# Mutating a nanobody against a clostridial DUF402 protein

The site on this DUF402 domain-containing protein from Clostridia posed a mixed chemical problem. Its helices carried both carboxylates, which are costly to bury without a partner, and nonpolar side chains, while a neighbouring strand offered backbone for hydrogen bonding. One nanobody had to accommodate all three.

Target sequence: MRKKYTDETYLRGVSKYDVTTKKLKGQDTYIVIKKIQEIDEPFIRNVTLIDNGYYIVEYTPLDRLYNARAFIDNELKTISYYFDISLGNGLENGRPYYDDLFLDIVYGADTNNNIKVLDEDELLDALEKGIITKKEFELAHSVCAELAKEIMENRNAFVNMNKKEIISHI

Starting nanobody: QVQLVETGGGLVQAGGSLRLSCATSGFIIDGITMGWYRQAPGKERELVASIRSSGRANYADSVKGRFTISRDNAKNTISLEMNSLKPDDTAVYYCNIRLGSKAFFNNWGQGTQVTVSS

Predicted starting complex, target first:
Amino acid sequence: MRKKYTDETYLRGVSKYDVTTKKLKGQDTYIVIKKIQEIDEPFIRNVTLIDNGYYIVEYTPLDRLYNARAFIDNELKTISYYFDISLGNGLENGRPYYDDLFLDIVYGADTNNNIKVLDEDELLDALEKGIITKKEFELAHSVCAELAKEIMENRNAFVNMNKKEIISHI
Amino acid sequence: QVQLVETGGGLVQAGGSLRLSCATSGFIIDGITMGWYRQAPGKERELVASIRSSGRANYADSVKGRFTISRDNAKNTISLEMNSLKPDDTAVYYCNIRLGSKAFFNNWGQGTQVTVSS
């Protein structure tokens, strides 16, 4: 299933979490703040990304072809980013969503601050199997390349956003 | 912050061998396709070989059977073993990340010169 709602966790073992959805002033961008109250065991990918009292902040610009996620610890420090390449973002009954297109970027402590692209083989296989069109395949790579450049050049709006301030005013 | 550093070029006689290496930083190559490219004087840069994360390799017809691309994900490097070199292989060789039909970044390394004398 490709459509993902940003107010859901999609993580095993999360038994309790709070959700706040905001629209950023002056733009068609939605922020969803999820505070993880209870998780069965820490979510670890080289470092702890989620534990009790941690936050997940979703950034869903309706005019871009990606969703961004920040993993934030209980001291409000950003640990890592996860970017989902999208065929389009939307709002359904007040709920932001993105149309997930396989390809993802990870950037943060869990990658030693190196950019890592995930699931390229799955995208390649999807094209070979006819699950996606050639246009969708080329778009996914084009968006991924431009997004990676934004991150490397410190031009990405979400990476540069003051997430402590956003979380503190919920 | 992404850097691509090619090494291992040089002058060699026809029929000889060279091994090129590409070190990458700022980007993790595990999980993506990497490629070796070359550019001869007066010609456009062309893909010579590519290697998927799975290890599946593809080669240009002009180098099949003579060149071998390999990757070391733990060291964040790729290599190109070149055997039975011909004067037509003379070029500057470059590595890059390859996504889809094109090189991922438009900021190439300096490359490494391979010159094959007859």
């Amino acid at each position: 299933m490709r459509k993902k709602y940003t107010d859901e966790t999609y993580l095993r073992g999360v038994s309790k979490y709070d959700v706040t959805t905001k629209k950023l002033k002056g733009q068609d961008t939605y922020i969803v703040i999820k505070k993880i109250q209870e998780i069965d065991e820490p979510f670890i990918r080289n470092v702890t990304l989620i534990d009790n009292g941690y936050y997940i902040v979703e950034y869903t610009p309706l005019d871009r072809l990606y969703n961004a996620r920040a993993f934030i610890d209980n001291e409000l420090k950003t640990i890592s980013y996860y970017f989902d390449i999208s065929l389009g973002n939307g709002l359904e009954n007040g709920r932001p969503y993105y149309d997930d297109l396989f390809l993802d970027i990870v950037y943060g402590a869990d990658t030693n601050n190196n950019i890592k692209v995930l699931d390229e083989d799955e995208l390649l296989d999807a094209l070979e199997k006819g699950i996606i069109t050639k246009k969708e395949f080329e778009l996914a790579h084009s968006v991924c390349a431009e997004l990676a450049k934004e991150i490397m050049e410190n031009r990405n709006a979400f990476v540069n956003m003051n997430k402590k301030e956003i979380i503190s005013h919920i | 912050q992404v850097q691509l550093v090619e090494t291992g070029g040089g002058l060699v006689q026809a029929g000889g061998s060279l091994r090129l290496s590409c070190a990458t930083s700022g980007f993790i190559i595990d999980g993506i396709t990497m490629g070796w490219y070359r550019q001869a004087p007066g010609k456009e840069r062309e893909l010579v070989a590519s290697i998927r994360s799975s290890g599946r390799a593809n080669y240009a017809d002009s180098v099949k059977g003579r060149f071998t691309i390999s990757r070391d994900n733990a060291k964040n490097t790729i290599s190109l073993e070149m055997n039975s070199l011909k004067p037509d292989d003379t070029a500057v060789y470059y590595c890059n990340i390859r996504l889809g039909s094109k090189a991922f970044f438009n900021n190439w390394g300096q490359g490494t010169q391979v010159t094959v004398s007859s």

Residues are numbered sequentially along each chain, not by an antibody scheme. All structures and changes in binding were computed, and none was measured.

Initially, the binder's CDR1 lay along target I115 to V117 and reached E120, CDR2 faced acidic D121, D125 and E128, and CDR3 followed the helix bearing E138, H141 and A145. Every mutation below was in the binder, and each variant was compared with the working design, the best obtained up to that point.

## 1. Variant R56→H

Carrying R56→H, the binder was predicted to bind about as well as the starting design, which was retained. The CDR2 arginine had formed a salt bridge with target E128, whereas the shorter, mostly neutral histidine made no steady contact. That bridge therefore appeared dispensable.

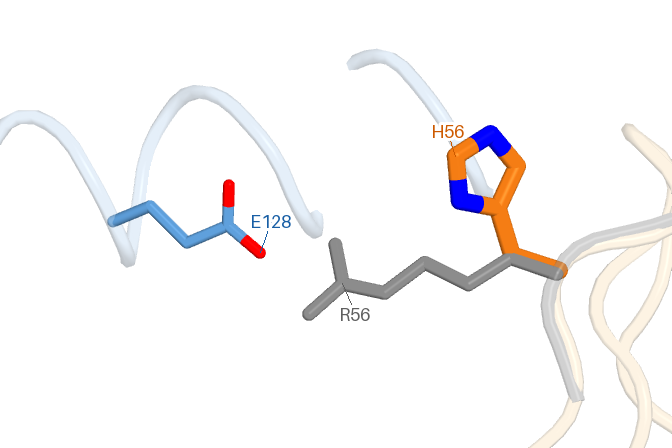
R56→H beside target E128, with the old side chain gray, the new one orange and target residues blue. In every panel, a dashed line is a polar contact in that particular model; the description keeps to bonds found in a majority of the models.

## 2. Variant F27→E, S53→T, S54→Y, F105→W

Predicted binding after F27→E, S53→T, S54→Y and F105→W was far worse, and the binder could not be placed reliably. Its F27 had packed against target I115 and V117, F105 against M152, and both CDR2 serines had grazed D121. A carboxylate might suit that nonpolar strand surface poorly, but no single cause could be separated.

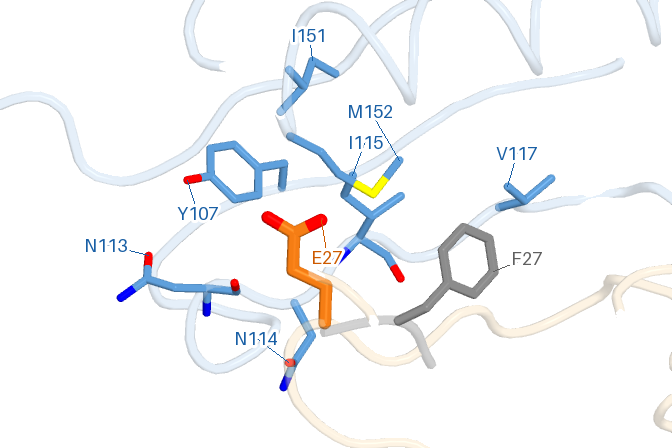
F27→E near target I115, V117 and M152, with the variant laid onto the earlier pose.

## 3. Variant R52→Y, S54→Y, G100→K, S101→P

The binder was altered by R52→Y, S54→Y, G100→K and S101→P. Its predicted grip was greatly loosened, leaving no dependable pose. R52 had formed salt bridges with target D121, D125 and E128, which tyrosine cannot reproduce. In CDR3, G100 and S101 had hydrogen-bonded to target H141 and E138 respectively, so several polar attachments were disturbed together.

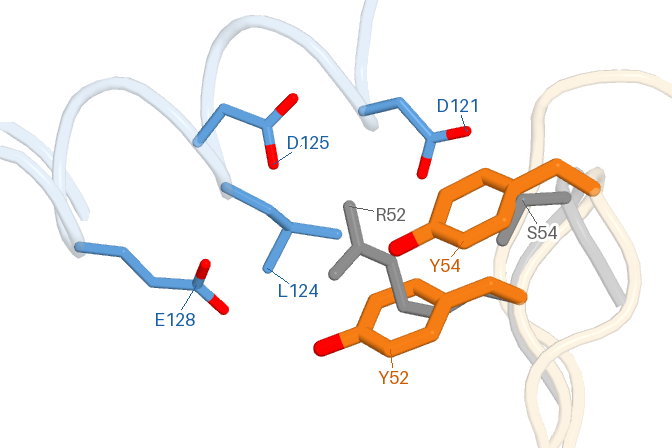
R52→Y and S54→Y near target D121, L124, D125 and E128, overlaid on the earlier pose.

## 4. Variant G26→A, T33→I, S54→T, F104→Y

With G26→A, T33→I, S54→T and F104→Y, binding would probably be severely compromised, and the modelled arrangement became uncertain. The G26 backbone had bonded to target N114 and I115, T33 to E120, and F104 had covered A145 and A148. Removing the threonine hydroxyl and adding one over the alanines were both plausible, unproven liabilities.

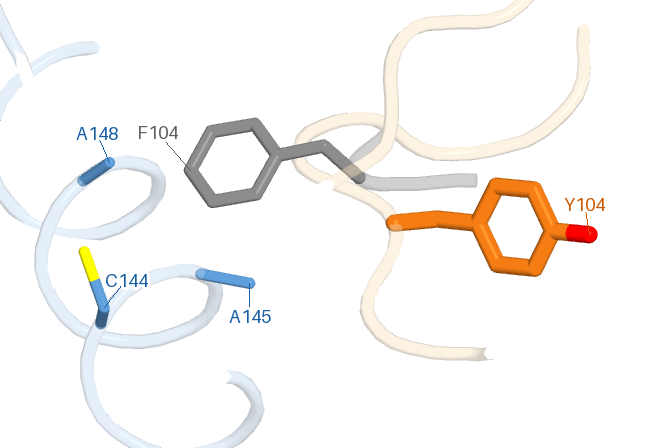
F104→Y beside target C144, A145 and A148.

## 5. Variant F27→K, I32→L, L99→F, A103→P

Carrying F27→K, I32→L, L99→F and A103→P, the binder was predicted to bind more strongly, and it became the working design. In CDR3, F99 extended the leucine's packing on target H141 to C144 and A145, small residues that can admit a flat ring. In CDR1, L32 kept target V117 and added E120, while position 27 left I115 and V117 for M152. Neither alanine nor proline at 103 made steady contact.

CDR1 also shifted along the target strand. The binder's D30 gained backbone hydrogen bonds with I115 and V117, and I29 reached M152, while G26 lost its bond to I115 and I28 its packing on T111 and K116. Better strand pairing and fuller helix coverage may both have contributed, but no mutation could be credited alone.

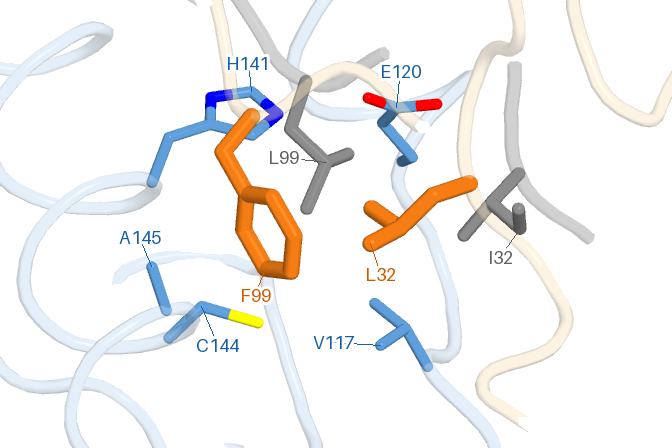
L99→F and I32→L with target V117, E120, H141, C144 and A145.

## 6. Variant I28→L, D30→R, R52→K, R98→K

After I28→L, D30→R, R52→K and R98→K, computed binding fell far below that of the working design, with no trustworthy pose. I28 and D30 had paired with the target strand, and R98 had only brushed E120. Arginine at 30 might repel target K116, and lysine at 52 might span the acidic cluster less well than a guanidinium group.

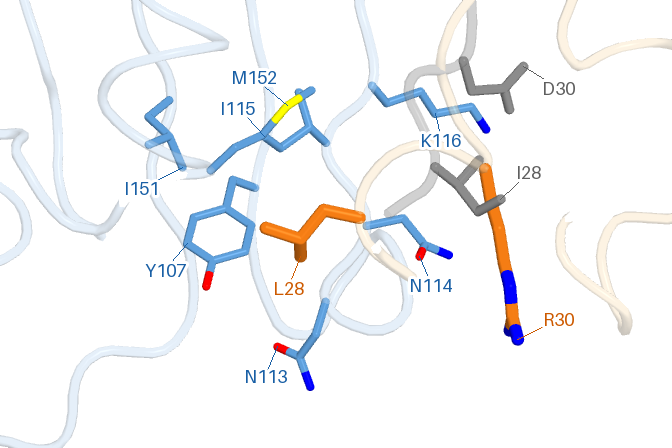
I28→L and D30→R near target N114, I115 and K116.

## 7. Variant G100→Y

The mutation G100→Y loosened the predicted grip considerably. The glycine's backbone hydrogen bond to target H141 gave way to tyrosine packing on K134, F137 and E138. The binder also gained a hydrogen bond from K27 to Y107 and a salt bridge from R56 to D125. These additions evidently did not compensate, suggesting that the loop's close approach to the helix mattered more.

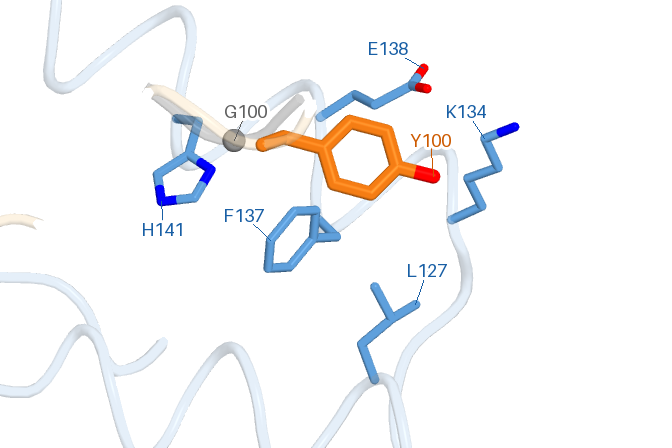
G100→Y among target K134, F137, E138 and H141.

## 8. Variant F99→P

With F99→P, binding would probably be essentially untouched, so phenylalanine was kept. Proline still packed on target H141 and A145, though not C144, while the binder's K27 gained a hydrogen bond to Y107 and the F104 backbone one to K149. A compact nonpolar ring thus seemed adequate, perhaps helped by those new bonds.

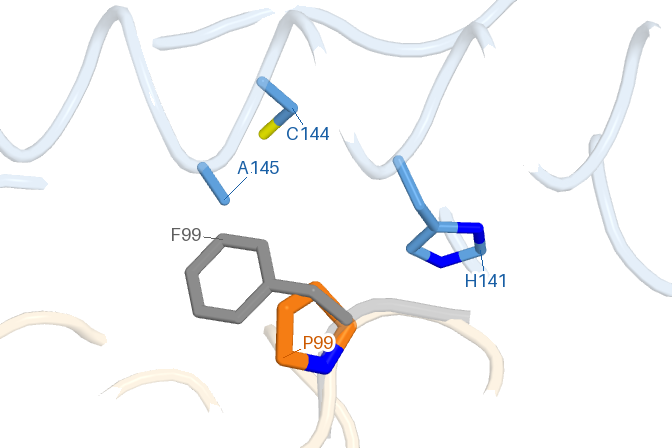
F99→P against target H141, C144 and A145.

## 9. Variant G100→S

Carrying G100→S, the binder was probably a much weaker partner than the working design. Serine hydrogen-bonded to target E120 in place of H141. The binder's K27 and K102 found target N154 and H141, but L32 lost its packing on E120, T33 its backbone bond to E120, and R52 its bridge to D121. Even a small side chain apparently rearranged the interface.

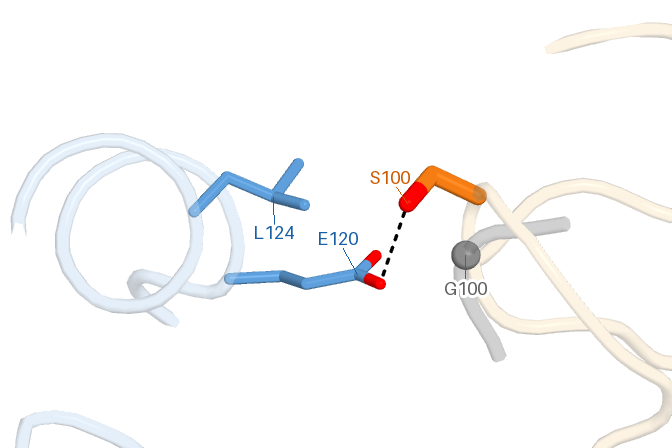
G100→S near target E120 and L124, with the old binder laid onto the new pose.

## 10. Variant I29→L, L32→P, S54→E, R56→H

Binding after I29→L, L32→P, S54→E and R56→H was computed to be far poorer. L29 preserved the packing on target I115 and M152, but P32 retained only V117. E54 lost the serine's hydrogen bond to D121, and H56 the bridge to E128. The T33 backbone bond to E120 and the R52 bridge to D121 also disappeared. Proline may have distorted CDR1, and glutamate may have been repelled by the acidic helix.

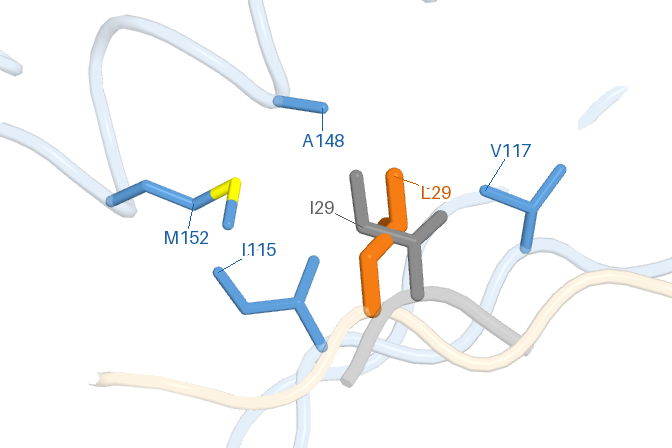
I29→L beside target I115, V117, A148 and M152.

## 11. Variant R56→G

The binder was altered by R56→G, and its modelled hold was weakened. The salt bridge to target E128 vanished, but histidine had forfeited it without penalty in the starting design. Contacts alone therefore did not explain the result; glycine may have made CDR2 too flexible.

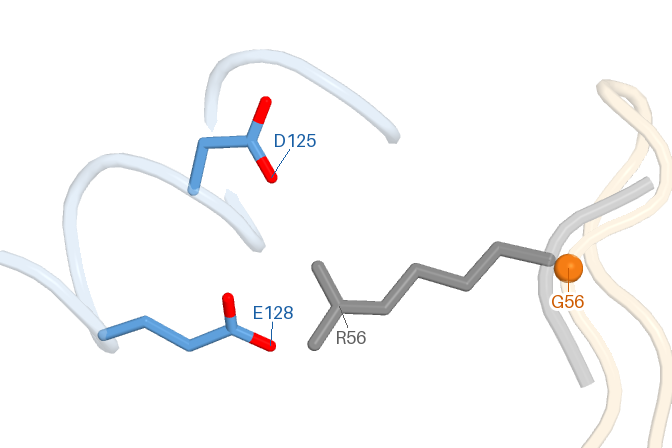
R56→G near target D125 and E128.

## 12. Variant F99→Y

If F99→Y were made, binding would be expected to suffer greatly. Tyrosine kept target H141 and A145 but exchanged C144 for S142, and the binder's K27 gained a bond to Y107. Since proline had also given up C144, the likelier difficulty was the added hydroxyl, whose length and polarity may have fitted poorly against the helix.

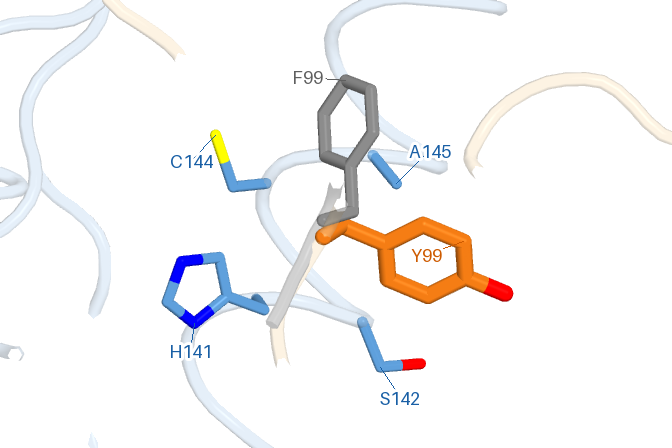
F99→Y with target H141, S142, C144 and A145.

## 13. Variant D30→E, L32→N, G100→Q, S101→W

Carrying D30→E, L32→N, G100→Q and S101→W, the binder was predicted to be far weaker and had no well-defined placement. D30 had paired with the target strand, L32 had covered V117, and G100 and S101 had bonded to H141 and E138. Replacing glycine might have sufficed, although a polar residue at 32 and bulk at 101 were also suspect.

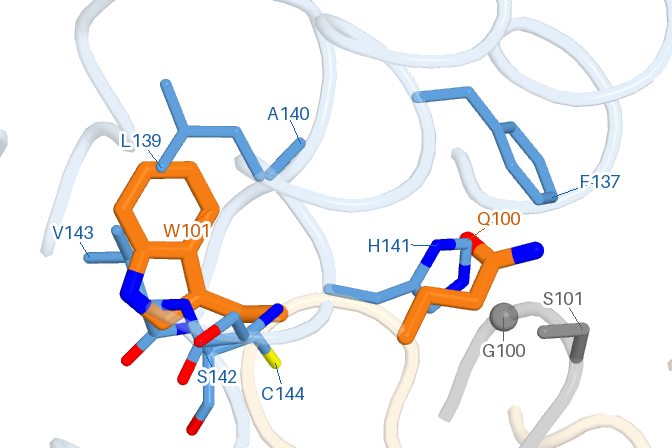
S101→W and G100→Q near target F137, H141 and C144, superposed on the earlier pose.

## 14. Variant G100→M

Predicted binding after G100→M was much worse, and no convincing complex emerged. Glycine's backbone had bonded to target H141. Aromatic, small polar and flexible nonpolar replacements had now each fared badly alone, implying a need for glycine's minimal size or backbone freedom.

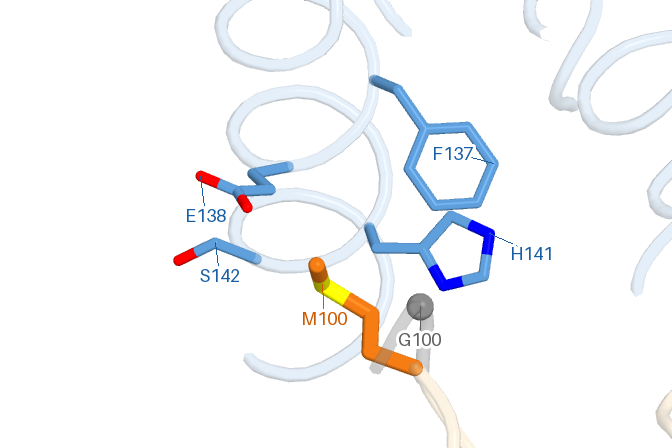
G100→M near target F137, E138, H141 and S142.

## 15. Variant F105→E

The mutation F105→E tightened the predicted grip, and this variant became the working design. F105 in CDR3 had originally packed on target M152 but no longer made steady contact, nor did the glutamate. Direct contacts thus offered no explanation. Replacing an unused hydrophobic group with a readily solvated one may have favored the loop's bound conformation.

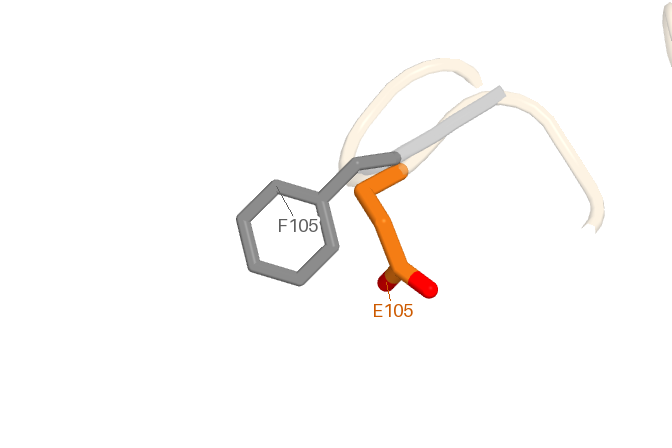
F105→E, with no target residue close enough to be drawn.

## 16. Variant D30→E, T33→Q, S54→W, F99→L

Were D30→E, T33→Q, S54→W and F99→L introduced, binding would probably be badly impaired. E30 kept the strand pairing and bonded to target N114, but lacked the salt bridge that D30 now made with K116. Q33 held E120 through its backbone only, W54 traded a hydrogen bond to D121 for packing on E120, D121 and L124, and L99 touched only A145. R52 gained a bridge to E120, while I29, L32 and R52 each lost some packing. Added bulk seemingly could not replace well-matched polar contacts.

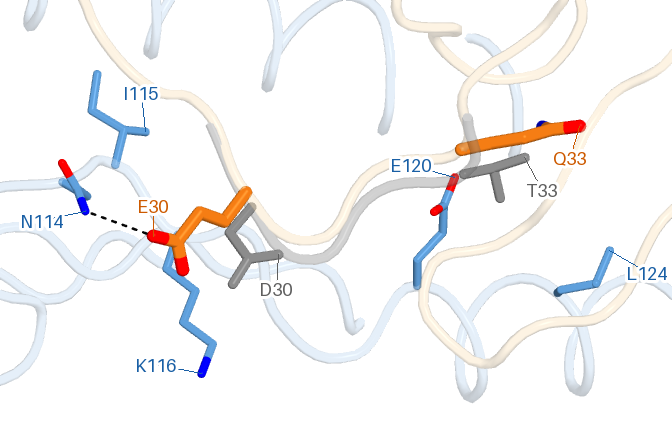
D30→E and T33→Q with target N114, I115, K116, E120 and L124.

## 17. Variant I29→L, L32→R, G100→H, S101→N

Carrying I29→L, L32→R, G100→H and S101→N, the binder was expected to bind far more weakly, and its position was unresolved. I29 and L32 had covered target I115, M152 and V117, while G100 and S101 had secured CDR3 to the helix. Losing glycine was again a plausible cause, possibly compounded by a charge beside V117.

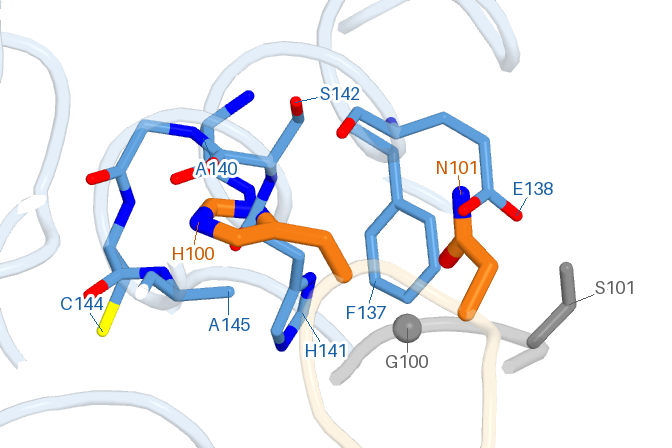
S101→N and G100→H near target F137, E138 and H141, placed on the earlier pose.

## 18. Variant S101→N

Binding after S101→N alone was predicted to be worse than that of the working design. Serine had hydrogen-bonded to target E138 through both backbone and side chain, whereas asparagine merely grazed F137. The short hydroxyl probably supplied a geometry that the longer amide could not.

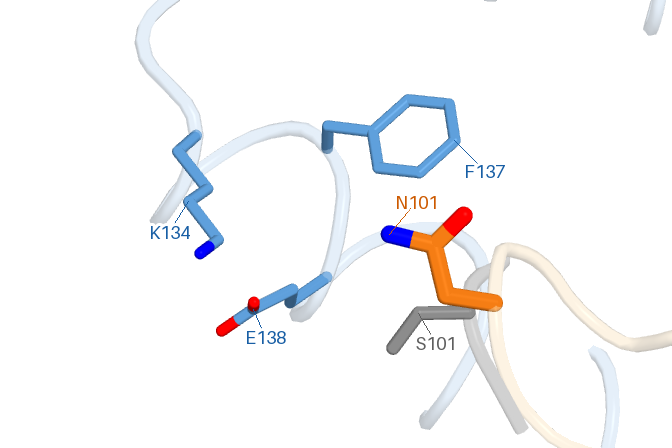
S101→N beside target K134, F137 and E138.

## What the predictions favor at this site

The best design was variant 15, combining F27→K, I32→L, L99→F, A103→P and F105→E. Its interface was confidently modelled, and its predicted binding far exceeded that of the starting nanobody.

Final sequence: QVQLVETGGGLVQAGGSLRLSCATSGKIIDGLTMGWYRQAPGKERELVASIRSSGRANYADSVKGRFTISRDNAKNTISLEMNSLKPDDTAVYYCNIRFGSKPFENNWGQGTQVTVSS

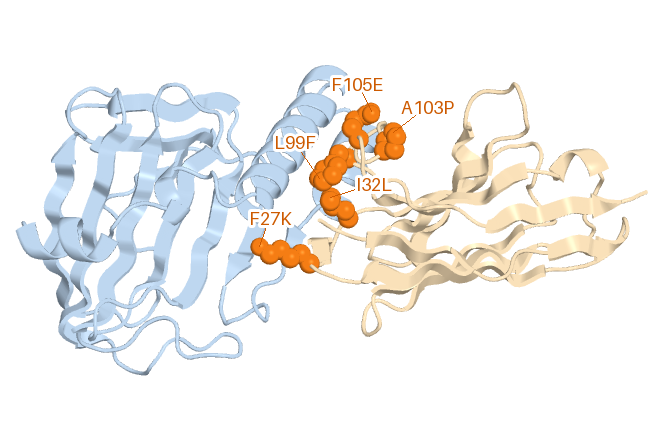
The final complex, with the target pale blue, the binder pale orange and the side chains that differ from the start as orange spheres.

The clearest predicted preferences lay in CDR3: glycine at binder position 100 against target H141, serine at 101 for E138, and a nonpolar ring, phenylalanine or proline, at 99 over H141 and A145. Glutamate was preferred to phenylalanine at the non-contacting position 105.

Elsewhere the evidence came mostly from combined mutations. It favored CDR1 backbone pairing through positions 28 and 30 with target I115 and V117, aspartate at 30 beside K116, and aliphatic side chains at 29 and 32. K27, I29 and F104 together covered target M152. The acidic helix was best met by hydroxyls at 33 and 54, for E120 and D121, and by arginine at 52, while position 56 tolerated histidine in the starting design.

The predictions argued against any side chain at 100, tyrosine at 99, asparagine at 101 and glycine at 56, and more tentatively against bulk or negative charge at 54.